The target was a sigma-70 family RNA polymerase sigma factor from Cryobacterium, or possibly one domain of it. Its site was a helical surface where aromatic and aliphatic side chains lay alongside acidic ones.

Target sequence: MVTPLTGVSDQQKLMRSMASGSQAAFGLIYDQLSVPTFAICNHYLKSPAAVDEAMCGLWLYVWRNAAMLSGLGGSPWSIIIGTAERHAAYHAQTERLAREADISVVARR

Starting binder, a 120-residue nanobody (VHH): DVQLVESGGGLVQAGGSLRLSCAASGFTSDIHFSYWGRQAPGKGREWVSGISPSGRNKAYASSVKGRFTISRDNAKNTLYLQMNNLKPEDTALYYCARGEFVPGRGKSYWGQGTQVTVSS

Backbone model:
């Protein structure tokens, strides 16, 4: 069940407006979704710096790919939430692998 | 010159209240997610509460929900944290942070923090 304040048709209109370069449309989308996407990033990531980096990367991706995202079927909000989960999981794996590489370097000394 | 400056920390007895402020200056974008984090002695930083650009949407860590209230005054470019019913485990350096979006880049900023110490 999707629980947005905005219906799917209105979500699609906002996404298309953002894809056309509207920063006002971005602001409305970000205002609705920044809190839940931040919560997702915070769930997957251990450090505040990693959470902030993931948030910045996610929302730059959404901005840059708005046309492609608006062309997908279903709810754009659901798509952005799913993207946030994949994005945060990717960052969590990268964070773990970087930590393992640092341990390996220290062990060789 | 971008700055985030926290204030309002101090020493308070358990059950007491404090209000933290975070004044922002030098920013050029109005589109920003803002939050409070904290770092207890000998521990990593943790997220406390976040707020959407309009102030309409808010979230809280479970440990502070019902006791802390985040708010913002966009005309004054200031973020607030009202902390009620304080507990010794709330003792930490509290910092504000801002995630800023501009087309072509995103950037995060942190303040230096204000100390909150809760005595039992």
């Amino acid at each position: 069940m999707v629980t947005p304040l905005t219906g799917v048709s209105d979500q699609q209109k906002l996404m298309r407006s953002m894809a056309s370069g509207s920063q006002a449309a971005f602001g409305l989308i970000y205002d609705q979704l920044s809190v839940p996407t931040f919560a997702i990033c915070n769930h997957y990531l251990k450090s505040p710096a990693a959470v902030d980096e993931a948030m910045c990367g996610l929302w730059l991706y959404v901005w840059r790919n708005a046309a492609m995202l608006s062309g997908l079927g279903g709810s754009p909000w659901s798509i952005i939430i799913g993207t946030a989960e994949r994005h945060a999981a990717y960052h969590a794996q990268t964070e773990r692998l970087a930590r393992e590489a640092d341990i390996s370097v220290v062990a060789r000394r | 010159d971008v700055q985030l400056v926290e204030s309002g920390g101090g020493l308070v007895q358990a059950g007491g209240s404090l209000r933290l402020s975070c004044a922002a200056s030098g920013f050029t974008s109005d589109i920003h997610f803002s939050y409070w984090g904290r770092q207890a002695p000998g521990k990593g930083r943790e997220w406390v509460s976040g707020i959407s650009p309009s102030g309409r949407n808010k979230a809280y860590a479970s440990s502070v929900k019902g006791r802390f209230t985040i708010s913002r005054d966009n005309a004054k470019n200031t973020l607030y944290l009202q902390m009620n019913n304080l507990k010794p485990e709330d003792t930490a350096l509290y910092y504000c942070a801002r995630g800023e979006f501009v087309p072509g880049r995103g950037k995060s900023y942190w303040g230096q923090g204000t100390q909150v110490t809760v005595s039992s």

Residues were numbered sequentially along each chain, not by an antibody scheme. All structures and mutation effects came from computation rather than experiment.

In the starting model, the binder's CDR1 residues Ile31, Phe33 and Tyr35 covered a patch that included target Phe26, Tyr30, Val35 and Phe38, with Tyr35 also hydrogen-bonding to target Asp52. CDR2 gathered around target Asp31, while Phe101 of CDR3 lay against target Phe26, Trp59 and Leu60. From the framework, Arg45 met target Pro48, and Trp47 met target Phe38 and Asn42. Each round made one mutation in the parent sequence, meaning the best design up to that point.

Round 1 made Arg105Thr in CDR3, and predicted binding was on par with that of the parent sequence. The arginine had only grazed target Leu60, and the threonine made no lasting contact, so there was apparently little to lose. The mutation was not kept.

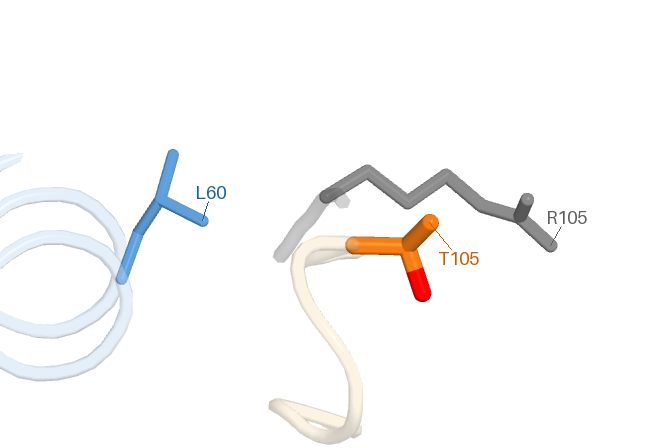
Arg105Thr, with the old side chain in gray, the new one in orange and target Leu60 in blue. These views use one predicted model apiece and draw its polar contacts as dashes; the text goes by what most predictions agree on, which may be fewer bonds.

In round 2, Ser108Ala in CDR3 was flagged as possibly neutral for predicted affinity. Alanine rested against target Asp52 as serine had, which suggested that the hydroxyl was dispensable. Serine stayed.

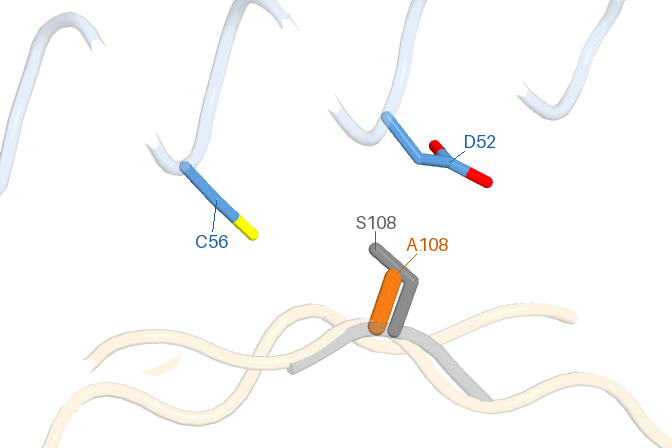
Ser108Ala, with target Asp52 and Cys56.

Round 3 set the CDR1 variant Asp30Ser against the parent sequence, and their modelled binding was indistinguishable. Neither residue held a contact with the target, probably explaining why removing the negative charge mattered so little. The variant was dropped.

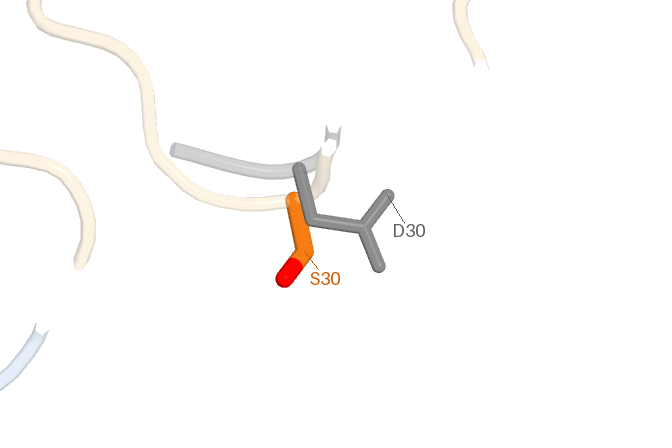
Asp30Ser, with no target residue near enough to draw.

Gly55Ala in CDR2, in round 4, was predicted to be about level with the parent sequence. Both residues only brushed target Asp31. An added methyl group seemed to fit without finding anything to grip, and glycine was retained.

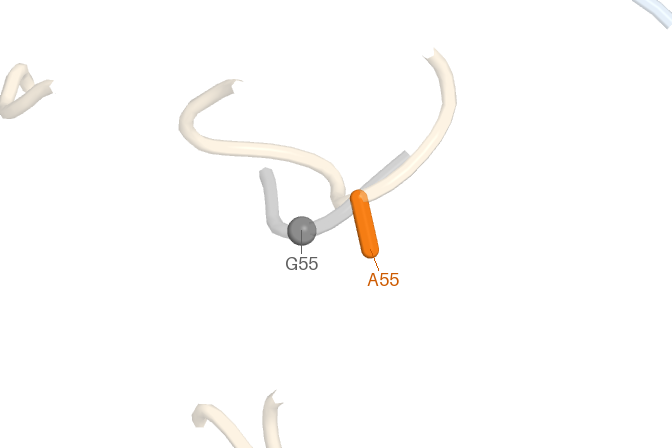
Gly55Ala, with no target residue within drawing range.

Carrying Arg56Gln in CDR2, the round 5 binder was expected to bind like the parent sequence. Arginine can pair with a carboxylate, but here it had only skimmed target Asp31, as did the neutral glutamine. The charge appeared to contribute little in this parent sequence, which remained unchanged.

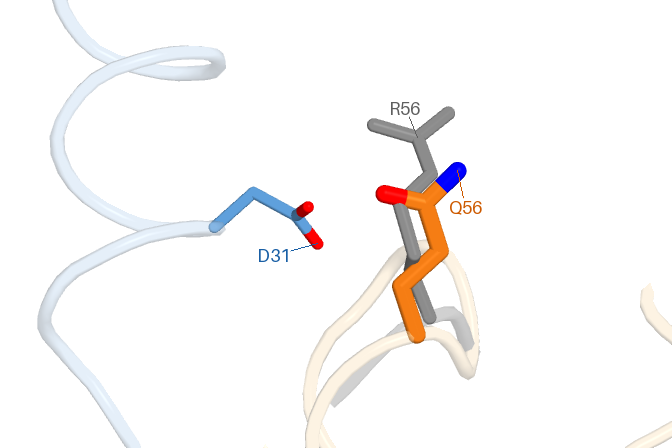
Arg56Gln, with target Asp31.

After Ser108Asn in round 6, computed binding was comparable to that of the parent sequence. Asparagine stayed against target Asp52 and added a hydrogen bond to its backbone. Such a bond may only repay the cost of stripping water from the polar groups involved, and the mutation was not adopted.

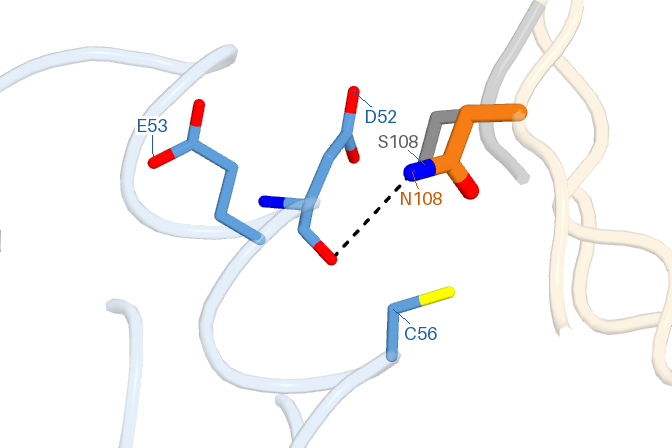
Ser108Asn, with target Asp52, Glu53 and Cys56.

Round 7 tested Arg56Gly, which registered as probably making no difference to predicted affinity. Deleting the side chain ended its faint contact with target Asp31. As with glutamine, the result implied that the interface did not depend on this arginine, although it stayed in place.

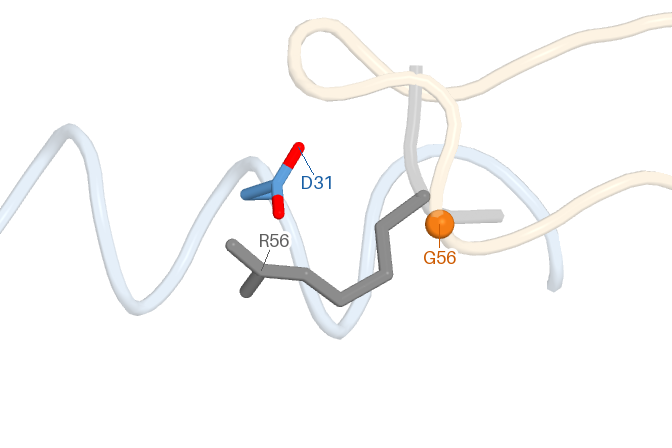
Arg56Gly, with target Asp31.

When the CDR2 variant Ala59Ser was compared with the parent sequence in round 8, predicted binding was much the same. Both small side chains sat at the fringe of target Val35, where an extra hydroxyl seemed neither useful nor costly. Alanine was kept.

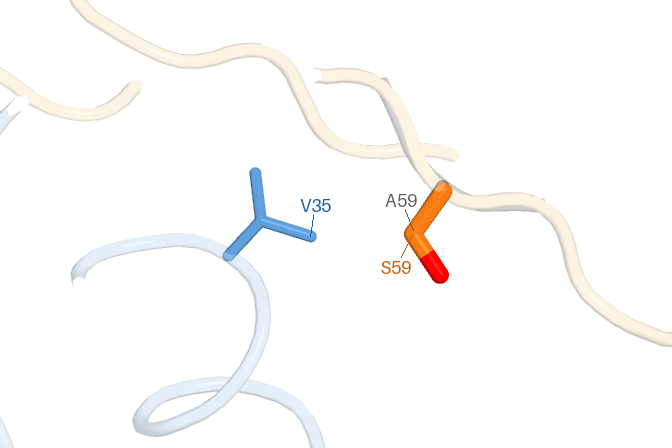
Ala59Ser, with target Val35.

Round 9 brought Ile51Val in CDR2, modelled as a likely match for the parent sequence. The shorter side chain gave up a marginal contact with target Val35, and binder Tyr35 stopped packing against target Phe38. Neither loss appeared to matter much, and the mutation was set aside.

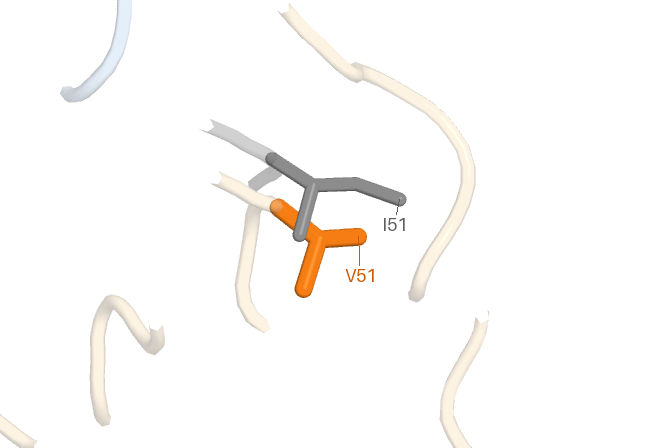
Ile51Val, with no target residue close enough to show.

With Ser108Arg, the round 10 binder was predicted to bind about as well as the parent sequence. Arginine lay against target Asp52 but formed no salt bridge, so placing opposite charges near each other was apparently not enough. Serine again remained.

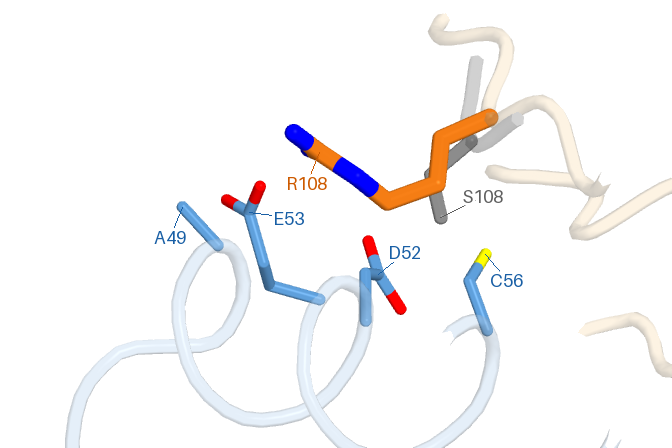
Ser108Arg, with target Ala49, Asp52, Glu53 and Cys56.

Round 11 made Gly55His, and predicted binding was worse than that of the parent sequence. Histidine lost glycine's light touch on target Asp31 and found no replacement, a change too small to explain the result. Since alanine had been tolerated, the bulkier ring may have disturbed the CDR2 loop. The mutation was rejected.

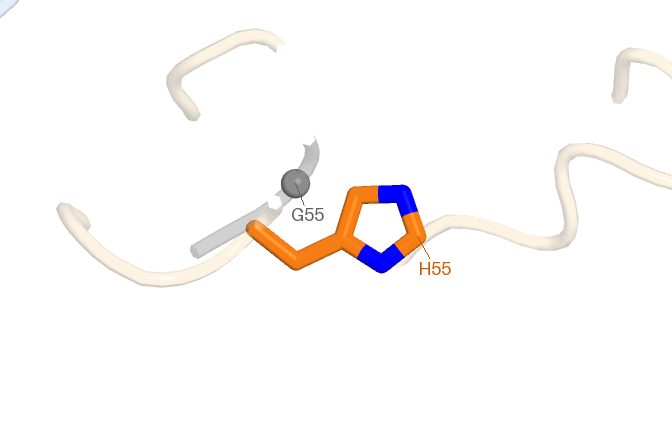
Gly55His, with no target residue near enough to draw.

In round 12, Pro53Arg in CDR2 was flagged for a large predicted gain in affinity. Proline had packed against target Tyr30 and Asp31, whereas arginine hydrogen-bonded to that aspartate through its own backbone. Elsewhere, binder Phe33 reached target Met55, binder Trp47 reached target Ala39, and binder Phe101 reached target Cys56, while binder Ser52 lost its hydrogen bond to target Asp31.

Proline has no backbone NH to donate, so replacing it plausibly supplied a donor for the carboxylate and let the binder settle differently. No salt bridge appeared at this position, and the benefit may have owed more to losing proline than to gaining arginine, though no other replacement tested this. The variant became the parent sequence.

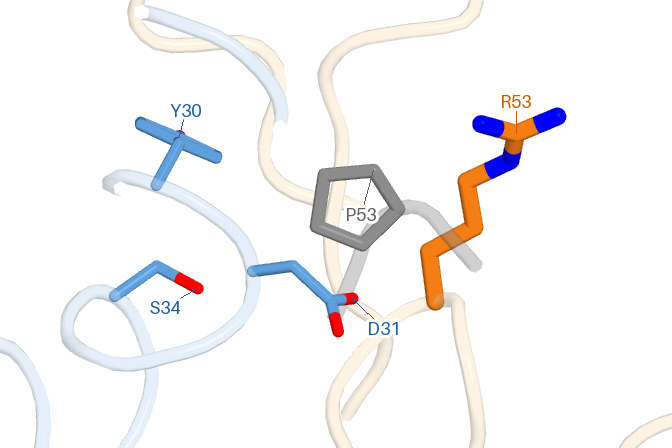
Pro53Arg, with target Tyr30, Asp31 and Ser34.

Round 13 set Gly104Ser in CDR3 against the new parent sequence, and the two could not be separated in modelled binding. A glancing contact with target Leu60 disappeared, while the backbone of binder Ser108 gained a hydrogen bond to target Asp52. These changes were presumably minor or offsetting, and glycine stayed.

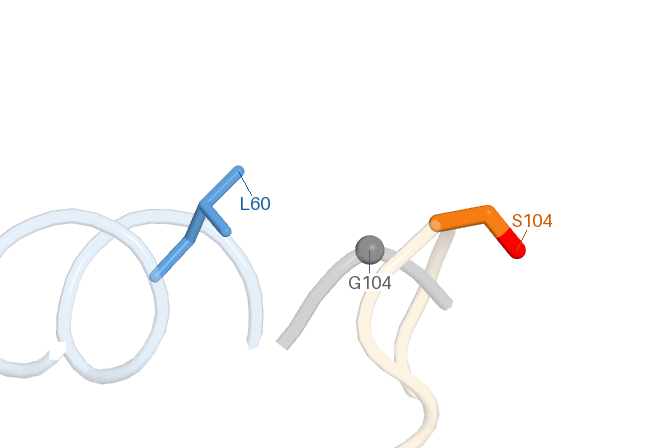
Gly104Ser, with target Leu60.

Phe33Val in CDR1, in round 14, was predicted to give a far poorer binder than the parent sequence. The phenyl ring had spanned target Tyr30, Ser34, Val35, Phe38 and Met55. Valine still touched target Ser34, Val35 and Phe38 but fell short of the others. Being hydrophobic was seemingly insufficient without the reach and flat face of the ring, so phenylalanine was retained.

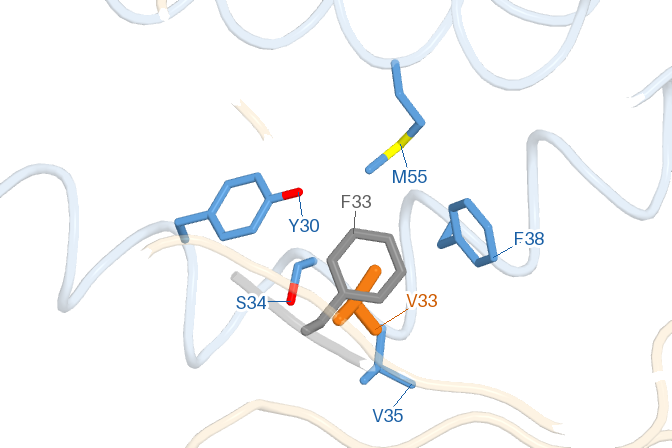
Phe33Val, with target Tyr30, Ser34, Val35, Phe38 and Met55.

Carrying Arg56Thr, the round 15 binder was computed to bind like the parent sequence. In this background arginine had grazed target Met1 and Thr3, and threonine instead grazed target Asp31. The backbone of binder Ser108 again gained a hydrogen bond to target Asp52. Trading one marginal contact for another seemed to count for little, and the mutation was not carried forward.

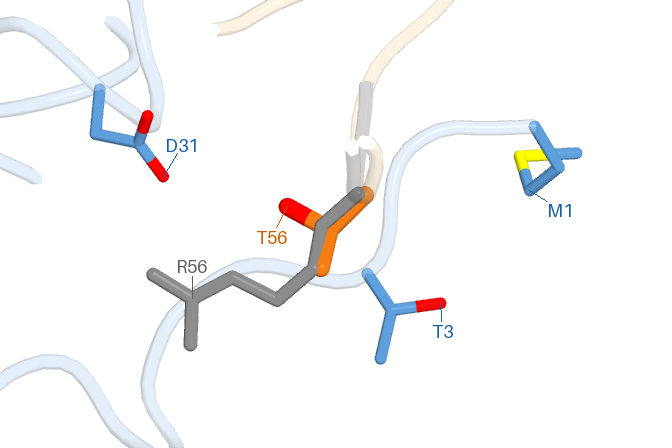
Arg56Thr, with target Met1, Thr3 and Asp31.

After His32Met in CDR1, in round 16, predicted binding was far worse than that of the parent sequence. Both residues made only slight contact with target Tyr30, so their direct contacts did not explain the drop. Binder Asn57, however, lost its hydrogen bond to the backbone of target Asp31. Histidine may have helped to hold the binding loops in position, and it was kept.

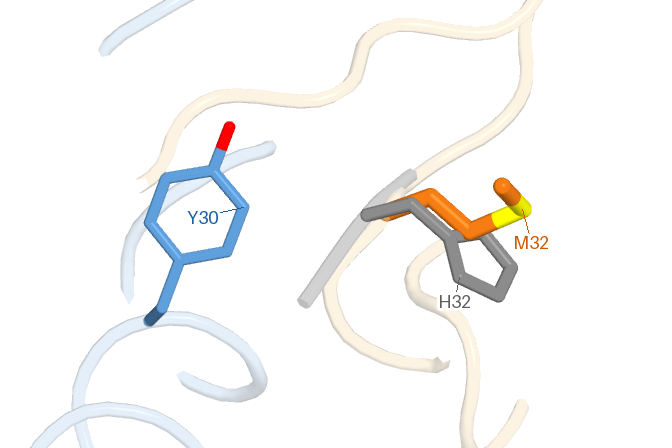
His32Met, with target Tyr30.

Round 17 tested Asn57Asp in CDR2, which was flagged for a loss of predicted affinity. Asparagine had hydrogen-bonded to the backbone of target Asp31, while aspartate merely skirted target Asp31, Gln32 and Val35. The two side chains have similar shapes, but aspartate lacks the amide donor and brings a negative charge toward an acidic residue. Either could have accounted for the loss, and the mutation was discarded.

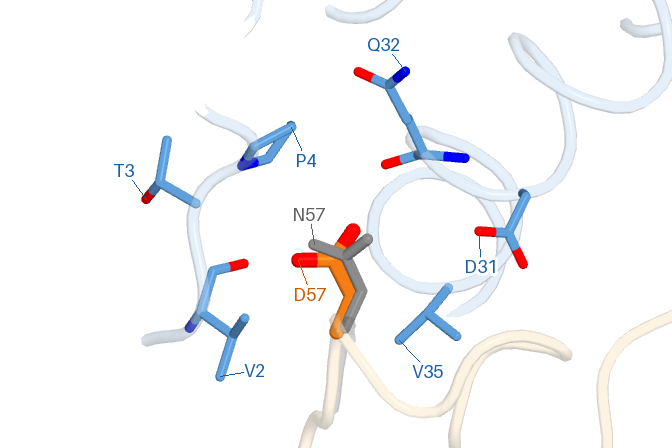
Asn57Asp, with target residues including Asp31, Gln32 and Val35.

Round 18 compared the CDR3 variant Gly99Ile with the parent sequence, and its modelled binding was superior. Glycine had scarcely reached target Tyr30. Isoleucine hydrogen-bonded to that tyrosine through its backbone and packed against target Phe38, Asp52 and Met55, probably filling space that glycine had left empty.

Some contacts seen in the starting model also returned: binder Ile31 met target Gly27, and binder Tyr35 packed against and hydrogen-bonded to target Asp52. Binder Phe33 gave up target Met55, and binder Trp47 gave up target Ala39. The mutation was kept.

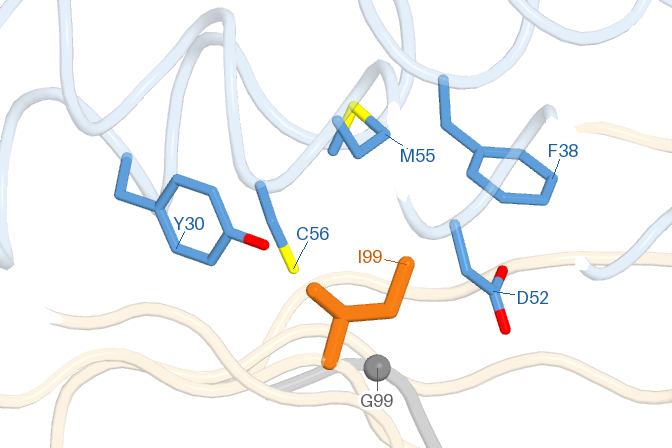
Gly99Ile, with target Tyr30, Phe38, Asp52, Met55 and Cys56.

The best design overall was Pro53Arg + Gly99Ile. It was predicted to bind far better than the starting nanobody, and its interface was modelled with confidence.

Final sequence: DVQLVESGGGLVQAGGSLRLSCAASGFTSDIHFSYWGRQAPGKGREWVSGISRSGRNKAYASSVKGRFTISRDNAKNTLYLQMNNLKPEDTALYYCARIEFVPGRGKSYWGQGTQVTVSS

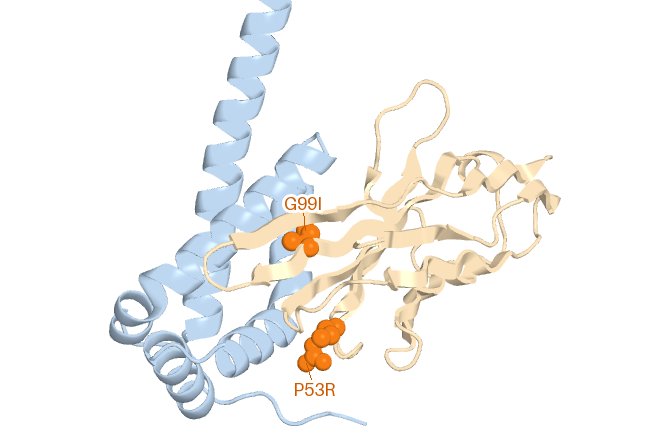
The whole final complex, with the target in pale blue, the binder in pale orange and the side chains of Pro53Arg + Gly99Ile as orange spheres.

Taken together, the predictions favored large nonpolar side chains over target Tyr30, Val35, Phe38 and Met55, specifically an aromatic ring at binder position 33 and a branched aliphatic group at 99. Binder Ile31, Tyr35, Trp47 and Phe101 extended this packing, and binder Tyr35, Ser108 and Trp110 hydrogen-bonded to target Asp52 in the final model. Of those supporting residues only Ser108 was varied, and it tolerated small, polar and charged replacements.

Around target Asp31, the predictions favored hydrogen-bond donors in CDR2: an available backbone NH at position 53 and a neutral amide at 57, accompanied by the untested Ser54. Binder Arg56 formed a salt bridge with that aspartate in the final model, although it had been replaceable in earlier backgrounds. The models also preferred histidine at binder position 32 and a small residue at 55, despite their sparse contacts, while the mutations tried at 30, 51, 59, 104 and 105 made little difference. The binder features to avoid, by these predictions, were proline at 53, a shortened side chain at 33, no side chain at 99, a negative charge at 57, a bulky ring at 55 and methionine at 32.